The target is an iron-sulfur cluster assembly accessory protein from a Thermoplasmata archaeon.

Target sequence: MVTIEVTPSAREQVLKIMEKQGKPDSALRLYVQGGGCSGLSYGMSFDKLETGDEVAYREDGLTVVVDHASAPLLEGLKVDFLMGLEESGFKIYNPNAKETCSCGKSFSA

Starting nanobody, numbered sequentially along the chain: QLQLVESGGGLVQAGGSMRLSCAASRNLRVYVVGWHRQAPGKQRELVAKIAVDEFAYADSVKGRFTISRDNTKNTVYLQMNSLKVEDTAVYYCAAREFLTSEEYWGQGTQVTVSS

This is the structural model for those sequences.
């Protein structure tokens, strides 16, 4: 069972995205794929729960799911949202990363 | 590839208003989108950003400029009010997807504010 942390600010922004897409009962899917300067990269999508998905977070109307293959790489992940002139968007903090690319969007495990 | 095309620039009198548009080749809902400007002989500077429903503005334009988005048209706008001669610049639209480092830029649109 994978467990992640989602900050209140990140939860609010994800729910706004889903509402604007007309899919307020969708889940946020987080996954890991090959690519990036450090070999692995993160991805996100908005879709329905599927058989075999692991529910990593469920609070206050937000459900976050992870496929079985990605789950070990995302255990203990923290998702935040920041908005300012210097930093903007979703930020990922991954305790499983041995190295993170200087851009922060890819990692090695 | 994401393509961005700016429009709406031109000549305007000081104190006037103008709206810039940034049309995208696909939906921008998972992008941070910004307007930047470059005056002659100056470095390019960030003017405004939008991500989801959150906004950030440079101090020089707060209260005068408003960034907004219409997802049905894949378009981001910059409404510029109370224009000053120092707002004269080429204005560029830029977008970065939330989880990648790739950044996409338009070709720019000229705004000229005359006294």

Nothing was measured at the bench: all structures were computed, and each effect was judged by how a prediction model rated the interface.

## Candidate 1: V32I

Val32, in the binder's CDR1, rested against Ser88 in a target loop. With isoleucine there, computed binding went down, and the starting design remained the parent, the best design so far and the basis for the next swap. The model could not place the variant reliably, but there may be little room for an extra carbon.

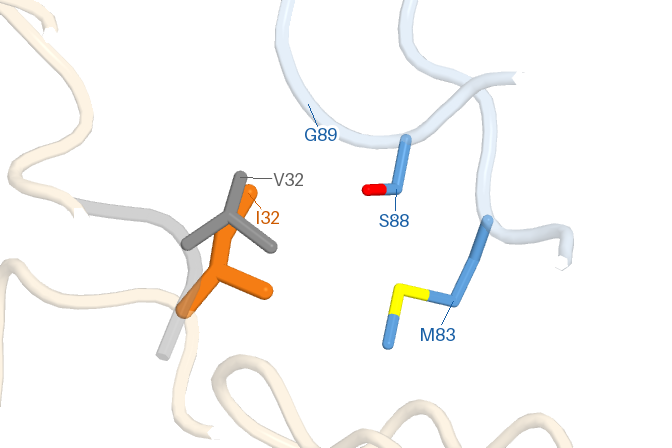
The V32I swap is shown with the old side chain in gray, the new one in orange and target Met83, Ser88 and Gly89 in blue. Only one of the repeated predictions is pictured each time, with dashes for its possible hydrogen bonds; some don't hold up in repeat predictions, and the text doesn't count them.

## Candidate 2: A56K

Ala56 in CDR2 lay against the target's Gly84. Lysine was predicted to destabilize the complex and was dropped. No dependable pose emerged, though a long, charged side chain would plausibly fit badly where a methyl group met the target's backbone.

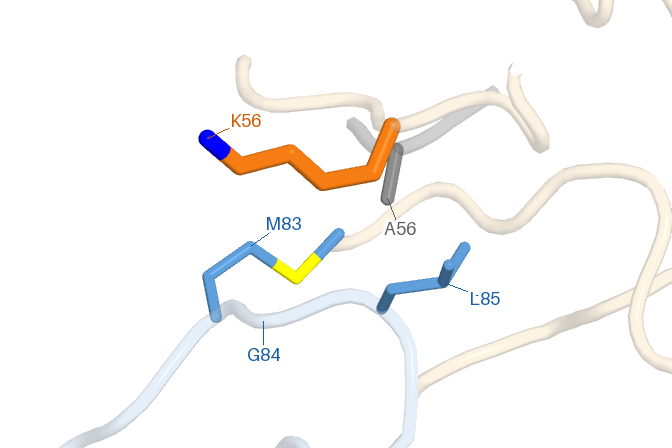
A56K is shown beside target Met83, Gly84 and Leu85.

## Candidate 3: F98I

In CDR3, Phe98 contacted the target's Ile17, Gly89 and Phe90. Swapping it for isoleucine lowered computed binding, so the parent stood. The pose was uncertain, but since isoleucine is also hydrophobic, the ring's size or flat shape probably mattered.

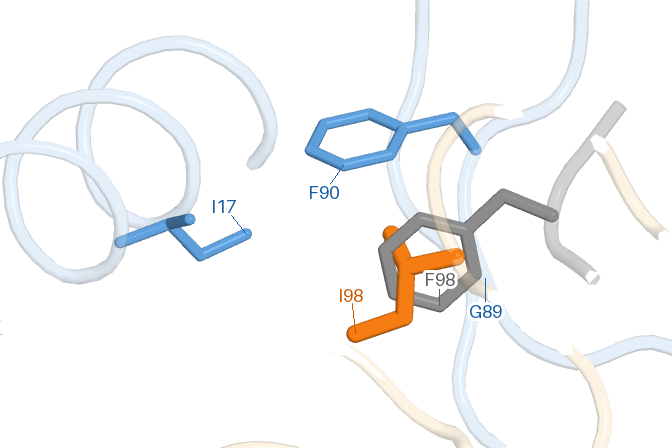
Target Ile17, Gly89 and Phe90 are drawn around F98I.

## Candidate 4: F55L

Phe55 in CDR2 only grazed the target's Met83. Leucine was predicted to destabilize the complex and was set aside. The variant had no trustworthy pose, and so slight an original contact does not explain the loss.

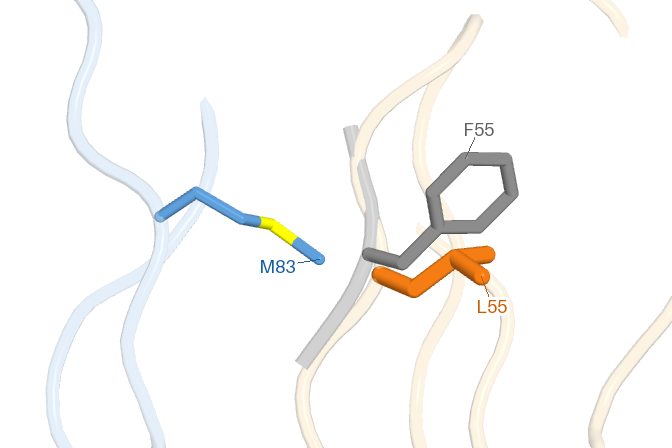
F55L appears with target Met83.

## Candidate 5: F98K

This swap put lysine in place of the binder's Phe98, the ring lying against target Ile17, Gly89 and Phe90. Computed binding went down sharply, and phenylalanine stayed. The model settled on no clear arrangement. Bringing a charge into a nonpolar patch, on top of losing the ring, could explain why lysine fared worse than isoleucine.

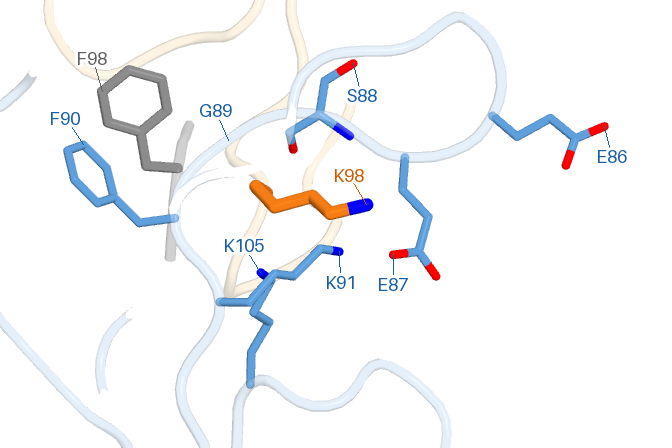
The F98K variant is laid onto the parent's pose, with target residues Glu86 through Lys91 and Lys105.

## Candidate 6: I50Y

Ile50 in CDR2 made marginal contact with target Met83. Tyrosine brought computed binding down and was not kept. Without a reliable pose the cause is open, although the larger ring might disturb the nanobody's own packing between Lys49 and Ala51, both of which met the target.

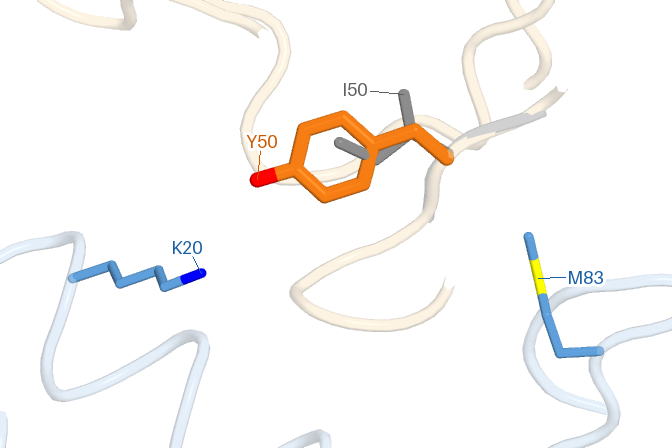
I50Y is drawn with target Lys20 and Met83.

## Candidate 7: F55I

The binder's Phe55, just within reach of target Met83, was changed to isoleucine. Like leucine, it was predicted to destabilize the complex and was discarded. The placement was again uncertain. Two losses with aliphatic side chains hint that the ring helps shape CDR2, though the target contacts cannot show this.

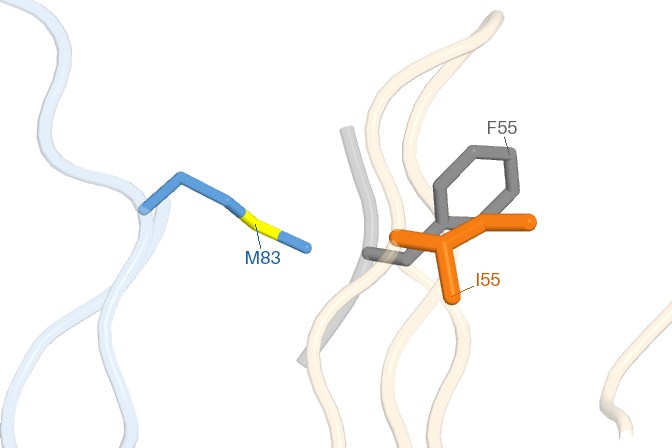
F55I is shown near target Met83.

## Candidate 8: A58V

Ala58 in CDR2 brushed Leu85 in the target loop. With valine, computed binding went up by a large margin, and this candidate became the parent. Val58 still made only glancing contact with Leu85, so the contacts do not account for the size of the gain. The branched side chain may fill space at the edge of the interface or steady the local backbone.

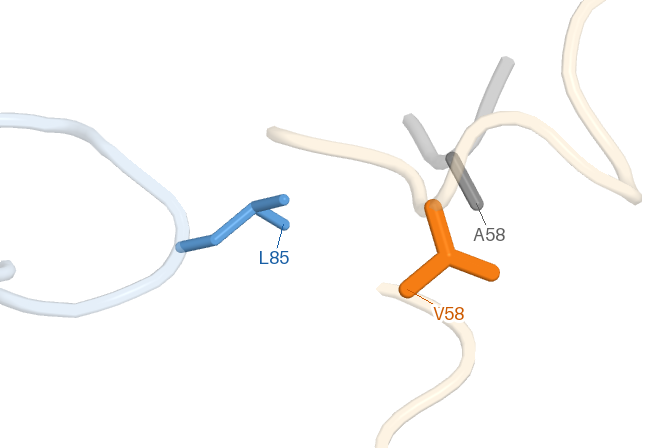
A58V appears alongside target Leu85.

## Candidate 9: A51S

Ala51 in CDR2 sat against the target's Phe81 and Met83. Serine was predicted to destabilize the complex greatly relative to the new parent, so alanine was retained. No convincing pose was found. A hydroxyl pressed against these nonpolar side chains would probably give up water without gaining a good hydrogen-bond partner.

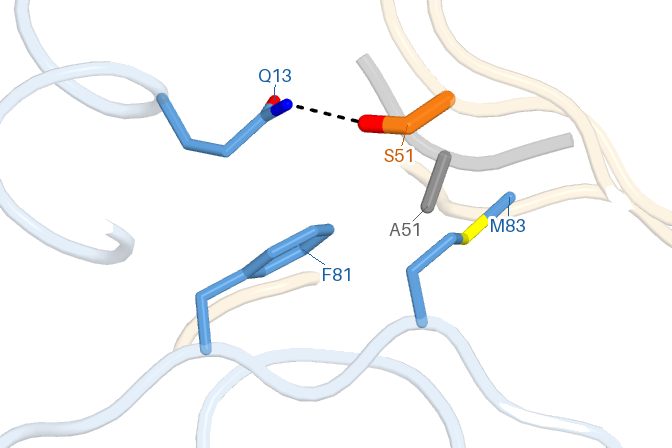
Target Gln13, Phe81 and Met83 are drawn around A51S.

## Candidate 10: E54M

In the parent, Glu54 of CDR2 hydrogen-bonded to target Gln13 and lay along Phe81 and Met83. Methionine sent computed binding steeply down and was dropped. The variant could not be positioned with confidence. Methionine can supply nonpolar packing but cannot stand in for a carboxylate, which suggests that the polar tip mattered.

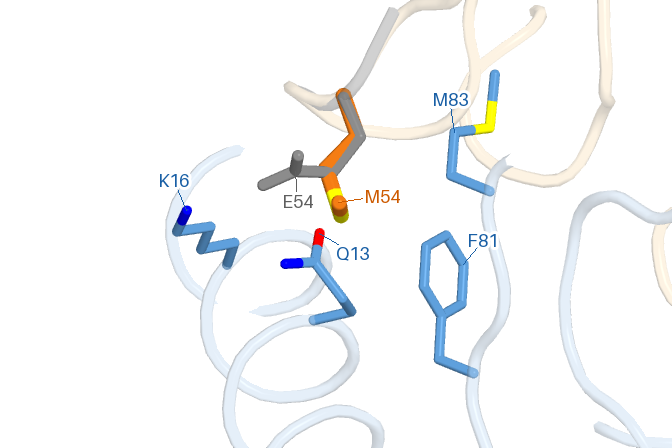
E54M is shown with target Gln13, Lys16, Phe81 and Met83.

## Candidate 11: V58I

The binder's Val58, lightly touching target Leu85, was enlarged to isoleucine. Computed binding was essentially unchanged, and the parent kept valine. Ile58 did pack more fully against Leu85, so a branched hydrophobic residue seems sufficient here, with little to gain from another carbon.

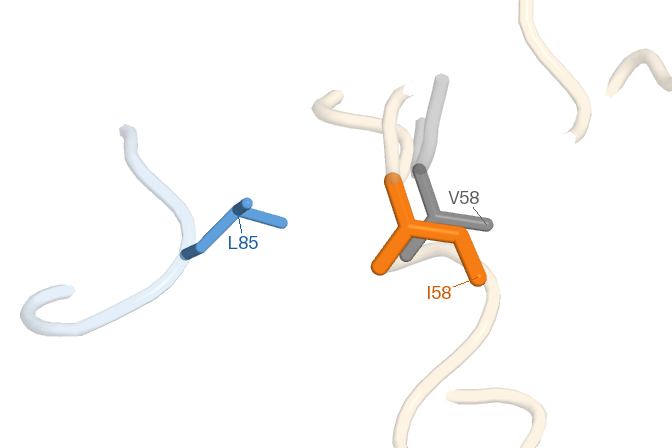
V58I is drawn next to target Leu85.

## Candidate 12: F98M

In this parent, the binder's Phe98 contacted target Met44, Gly89 and Phe90. Methionine was predicted to destabilize the complex and was not carried forward. Met98 kept Gly89 and Phe90 but lost Met44. A new hydrogen bond from its backbone to target Lys105, and a contact between binder Arg29 and target Lys20, apparently could not make up for the broad, rigid ring.

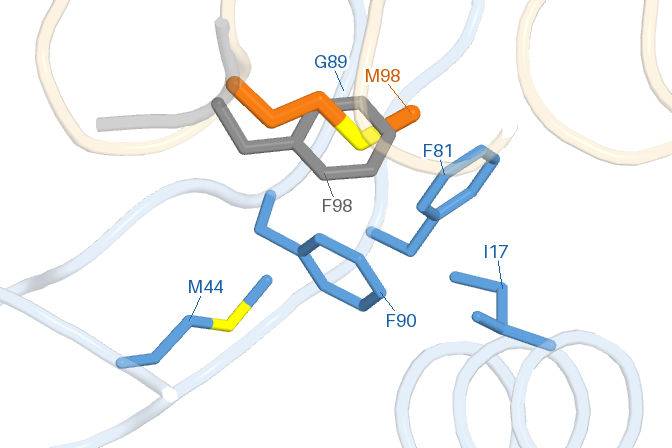
F98M appears among target Ile17, Met44, Phe81, Gly89 and Phe90.

## Candidate 13: L99M

Leu99 in CDR3 nestled among Tyr42, Met44, Phe90 and Ile92 on the target's strands. Computed binding went down with methionine, so leucine stayed. Met99 exchanged the Phe90 contact for one with Gly43, while binder Arg29 gained a hydrogen bond to the backbone of target Lys20. Leucine's branched end probably fits this hydrophobic patch better than a flexible, straight chain.

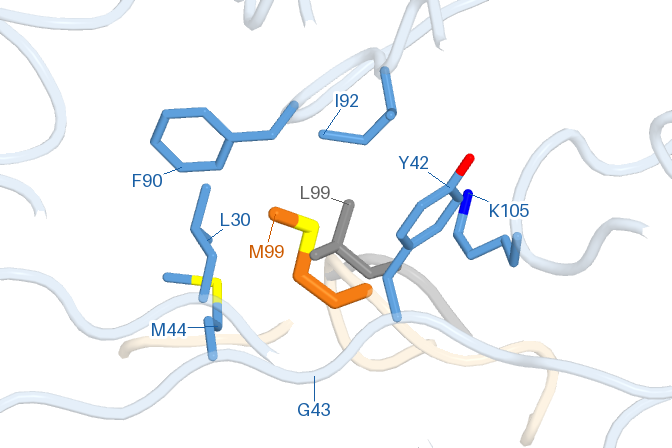
L99M is shown with target residues including Tyr42, Gly43, Met44, Phe90 and Ile92.

## Candidate 14: F98L

Leucine next replaced the binder's Phe98, which touched target Met44, Gly89 and Phe90. The swap was predicted to destabilize the complex severely and was rejected. Leu98 held only Phe90, and binder Ala51, Val52 and Glu54 all lost contact with target Phe81. Binder Arg96 gained a hydrogen bond to target Ser88, and Leu99 reached target Phe46. This pattern suggests that the nanobody shifted, and that the ring had helped keep CDR2 seated.

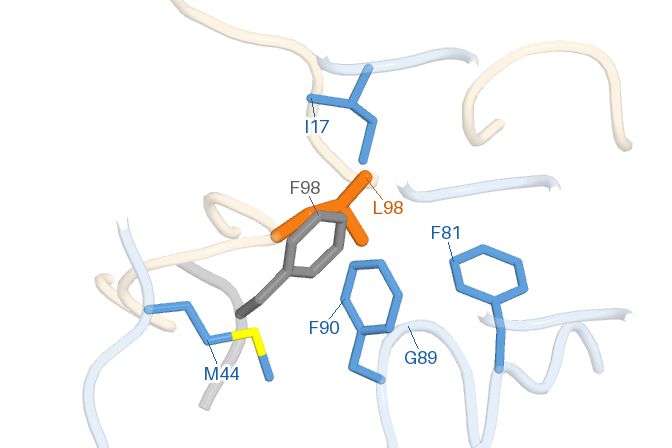
Target Ile17, Met44, Phe81, Gly89 and Phe90 are drawn around F98L.

## Candidate 15: R96L

Arg96 in CDR3 stood close to another positive charge, the target's Lys105. With leucine in its place, computed binding went far down, and arginine was retained. There was no reliable pose to inspect. Relieving repulsion should have helped, so arginine presumably had another role, perhaps in supporting CDR3.

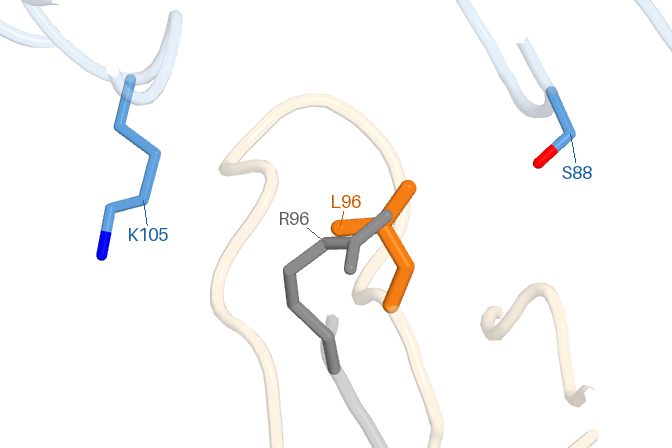
R96L is shown with target Ser88 and Lys105.

## Candidate 16: R29D

Arg29 in CDR1 leaned on Gln21 of the target helix. Reversing its charge with aspartate was predicted to stabilize the complex, giving a new parent, R29D/A58V. Asp29 only skimmed target Ile17, Lys20 and Gln21 and formed no salt bridge. The benefit may be longer-range electrostatics, since a helix carrying Lys16 and Lys20 should prefer an acidic neighbor.

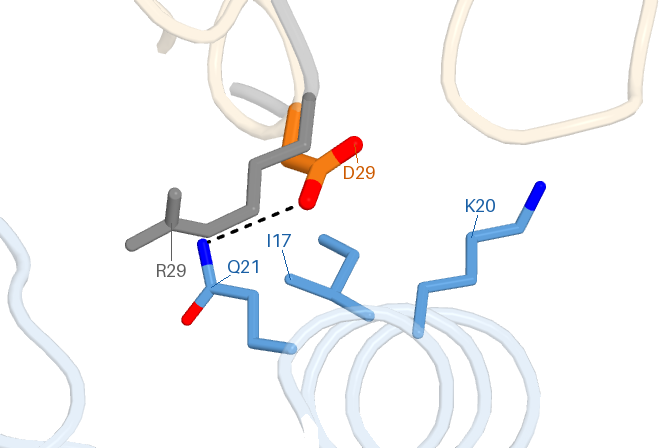
R29D appears beside target Ile17, Lys20 and Gln21.

## Candidate 17: Y57F

Tyr57 in CDR2 had only a faint contact with target Leu85. Phenylalanine left computed binding about level, and the parent kept tyrosine. The new ring touched Leu85 just as lightly, suggesting that the hydroxyl contributed little to the interface.

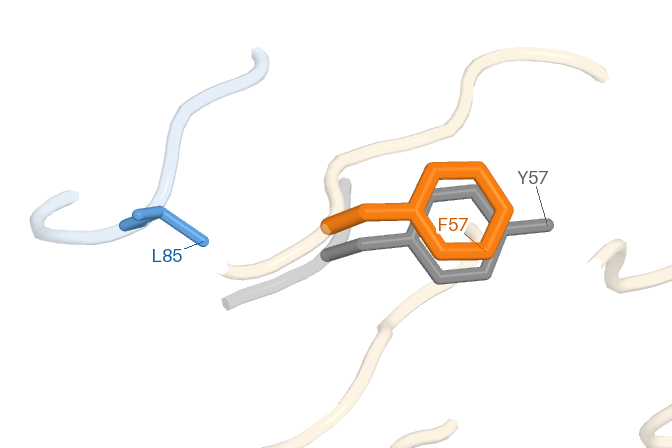
Y57F is drawn with target Leu85.

## Candidate 18: L99G

Glycine removed the side chain of binder Leu99 from among target Tyr42, Met44, Phe90 and Ile92. Computed binding went down, and the swap was dropped. Gly99 made only a backbone-to-backbone hydrogen bond with Phe90. Among other rearrangements, binder Glu97 gained a salt bridge to target Lys105, while binder Phe98 lost target Gly89. The new interactions apparently could not replace leucine's hydrophobic packing.

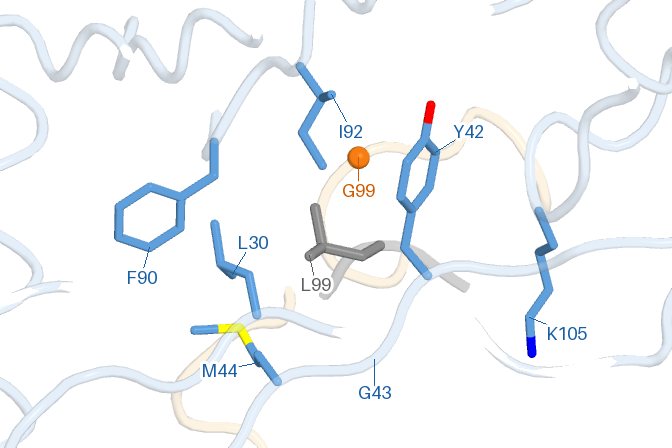
L99G is shown with target residues including Tyr42, Met44, Phe90, Ile92 and Lys105.

## Candidate 19: T100R

Thr100 in CDR3 scarcely reached the target's Lys105. Arginine was predicted to stabilize the complex and was kept. Arg100 hydrogen-bonded to target Tyr31 and the backbone of Tyr42, while binder Asp29 and Phe98 gained packing against target Lys20 and Ile17, respectively. The longer side chain probably helped by reaching polar partners that threonine could not.

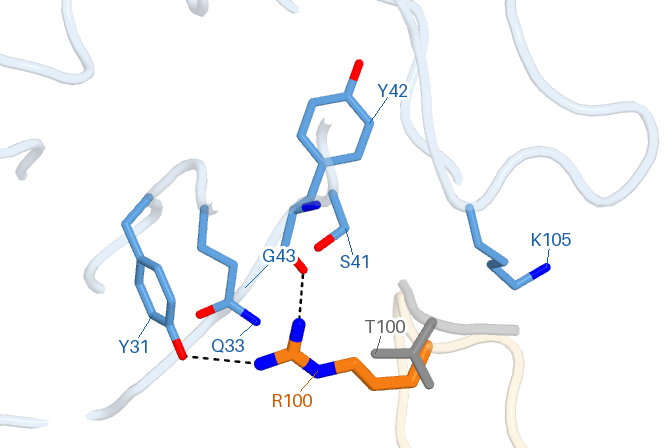
T100R appears with target Tyr31, Gln33, Ser41, Tyr42, Gly43 and Lys105.

## The resulting design and the target's preferences

The best design of the series was R29D/A58V/T100R, with a confidently modelled interface and computed binding far above that of the start.

Its sequence: QLQLVESGGGLVQAGGSMRLSCAASRNLDVYVVGWHRQAPGKQRELVAKIAVDEFAYVDSVKGRFTISRDNTKNTVYLQMNSLKVEDTAVYYCAAREFLRSEEYWGQGTQVTVSS

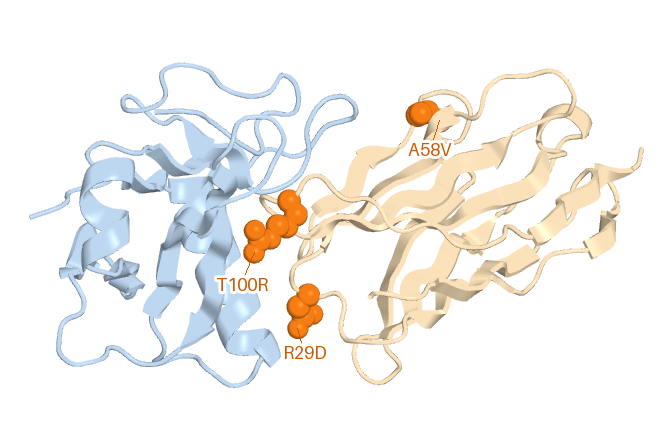
The whole final complex is shown with the target in pale blue, the binder in pale orange and the side chains of R29D/A58V/T100R as orange spheres.

The predictions favor a hydrophobic anchor in CDR3, with phenylalanine at 98 and leucine at 99 covering the target surface around Met44 and Phe90. Shape seems to count as well as hydrophobicity, because even conservative replacements lowered computed binding. Flanking this pair, they favor arginine at 100 for its hydrogen bonds to the target's strands, and arginine at 96, which in the final model bonded to the backbone of target Ser88.

In CDR2, they favor a small nonpolar residue at 51 against target Phe81 and Met83, glutamate at 54 reaching Gln13, alanine at 56 against Gly84, and valine or isoleucine at 58 beside Leu85. Binder Lys49 hydrogen-bonded to the target loop, Val52 packed against the helix and Asp53 formed a salt bridge with target Lys20, although none of these was varied. In CDR1, aspartate is preferred to arginine at 29, near the helix's lysines.

The predictions argue against extra bulk at binder positions 32 and 50, lysine at 56 or 98, a hydroxyl at 51, nonpolar replacements at 54 and 96, and losing either the leucine at 99 or the aromatic ring at 55 or 98.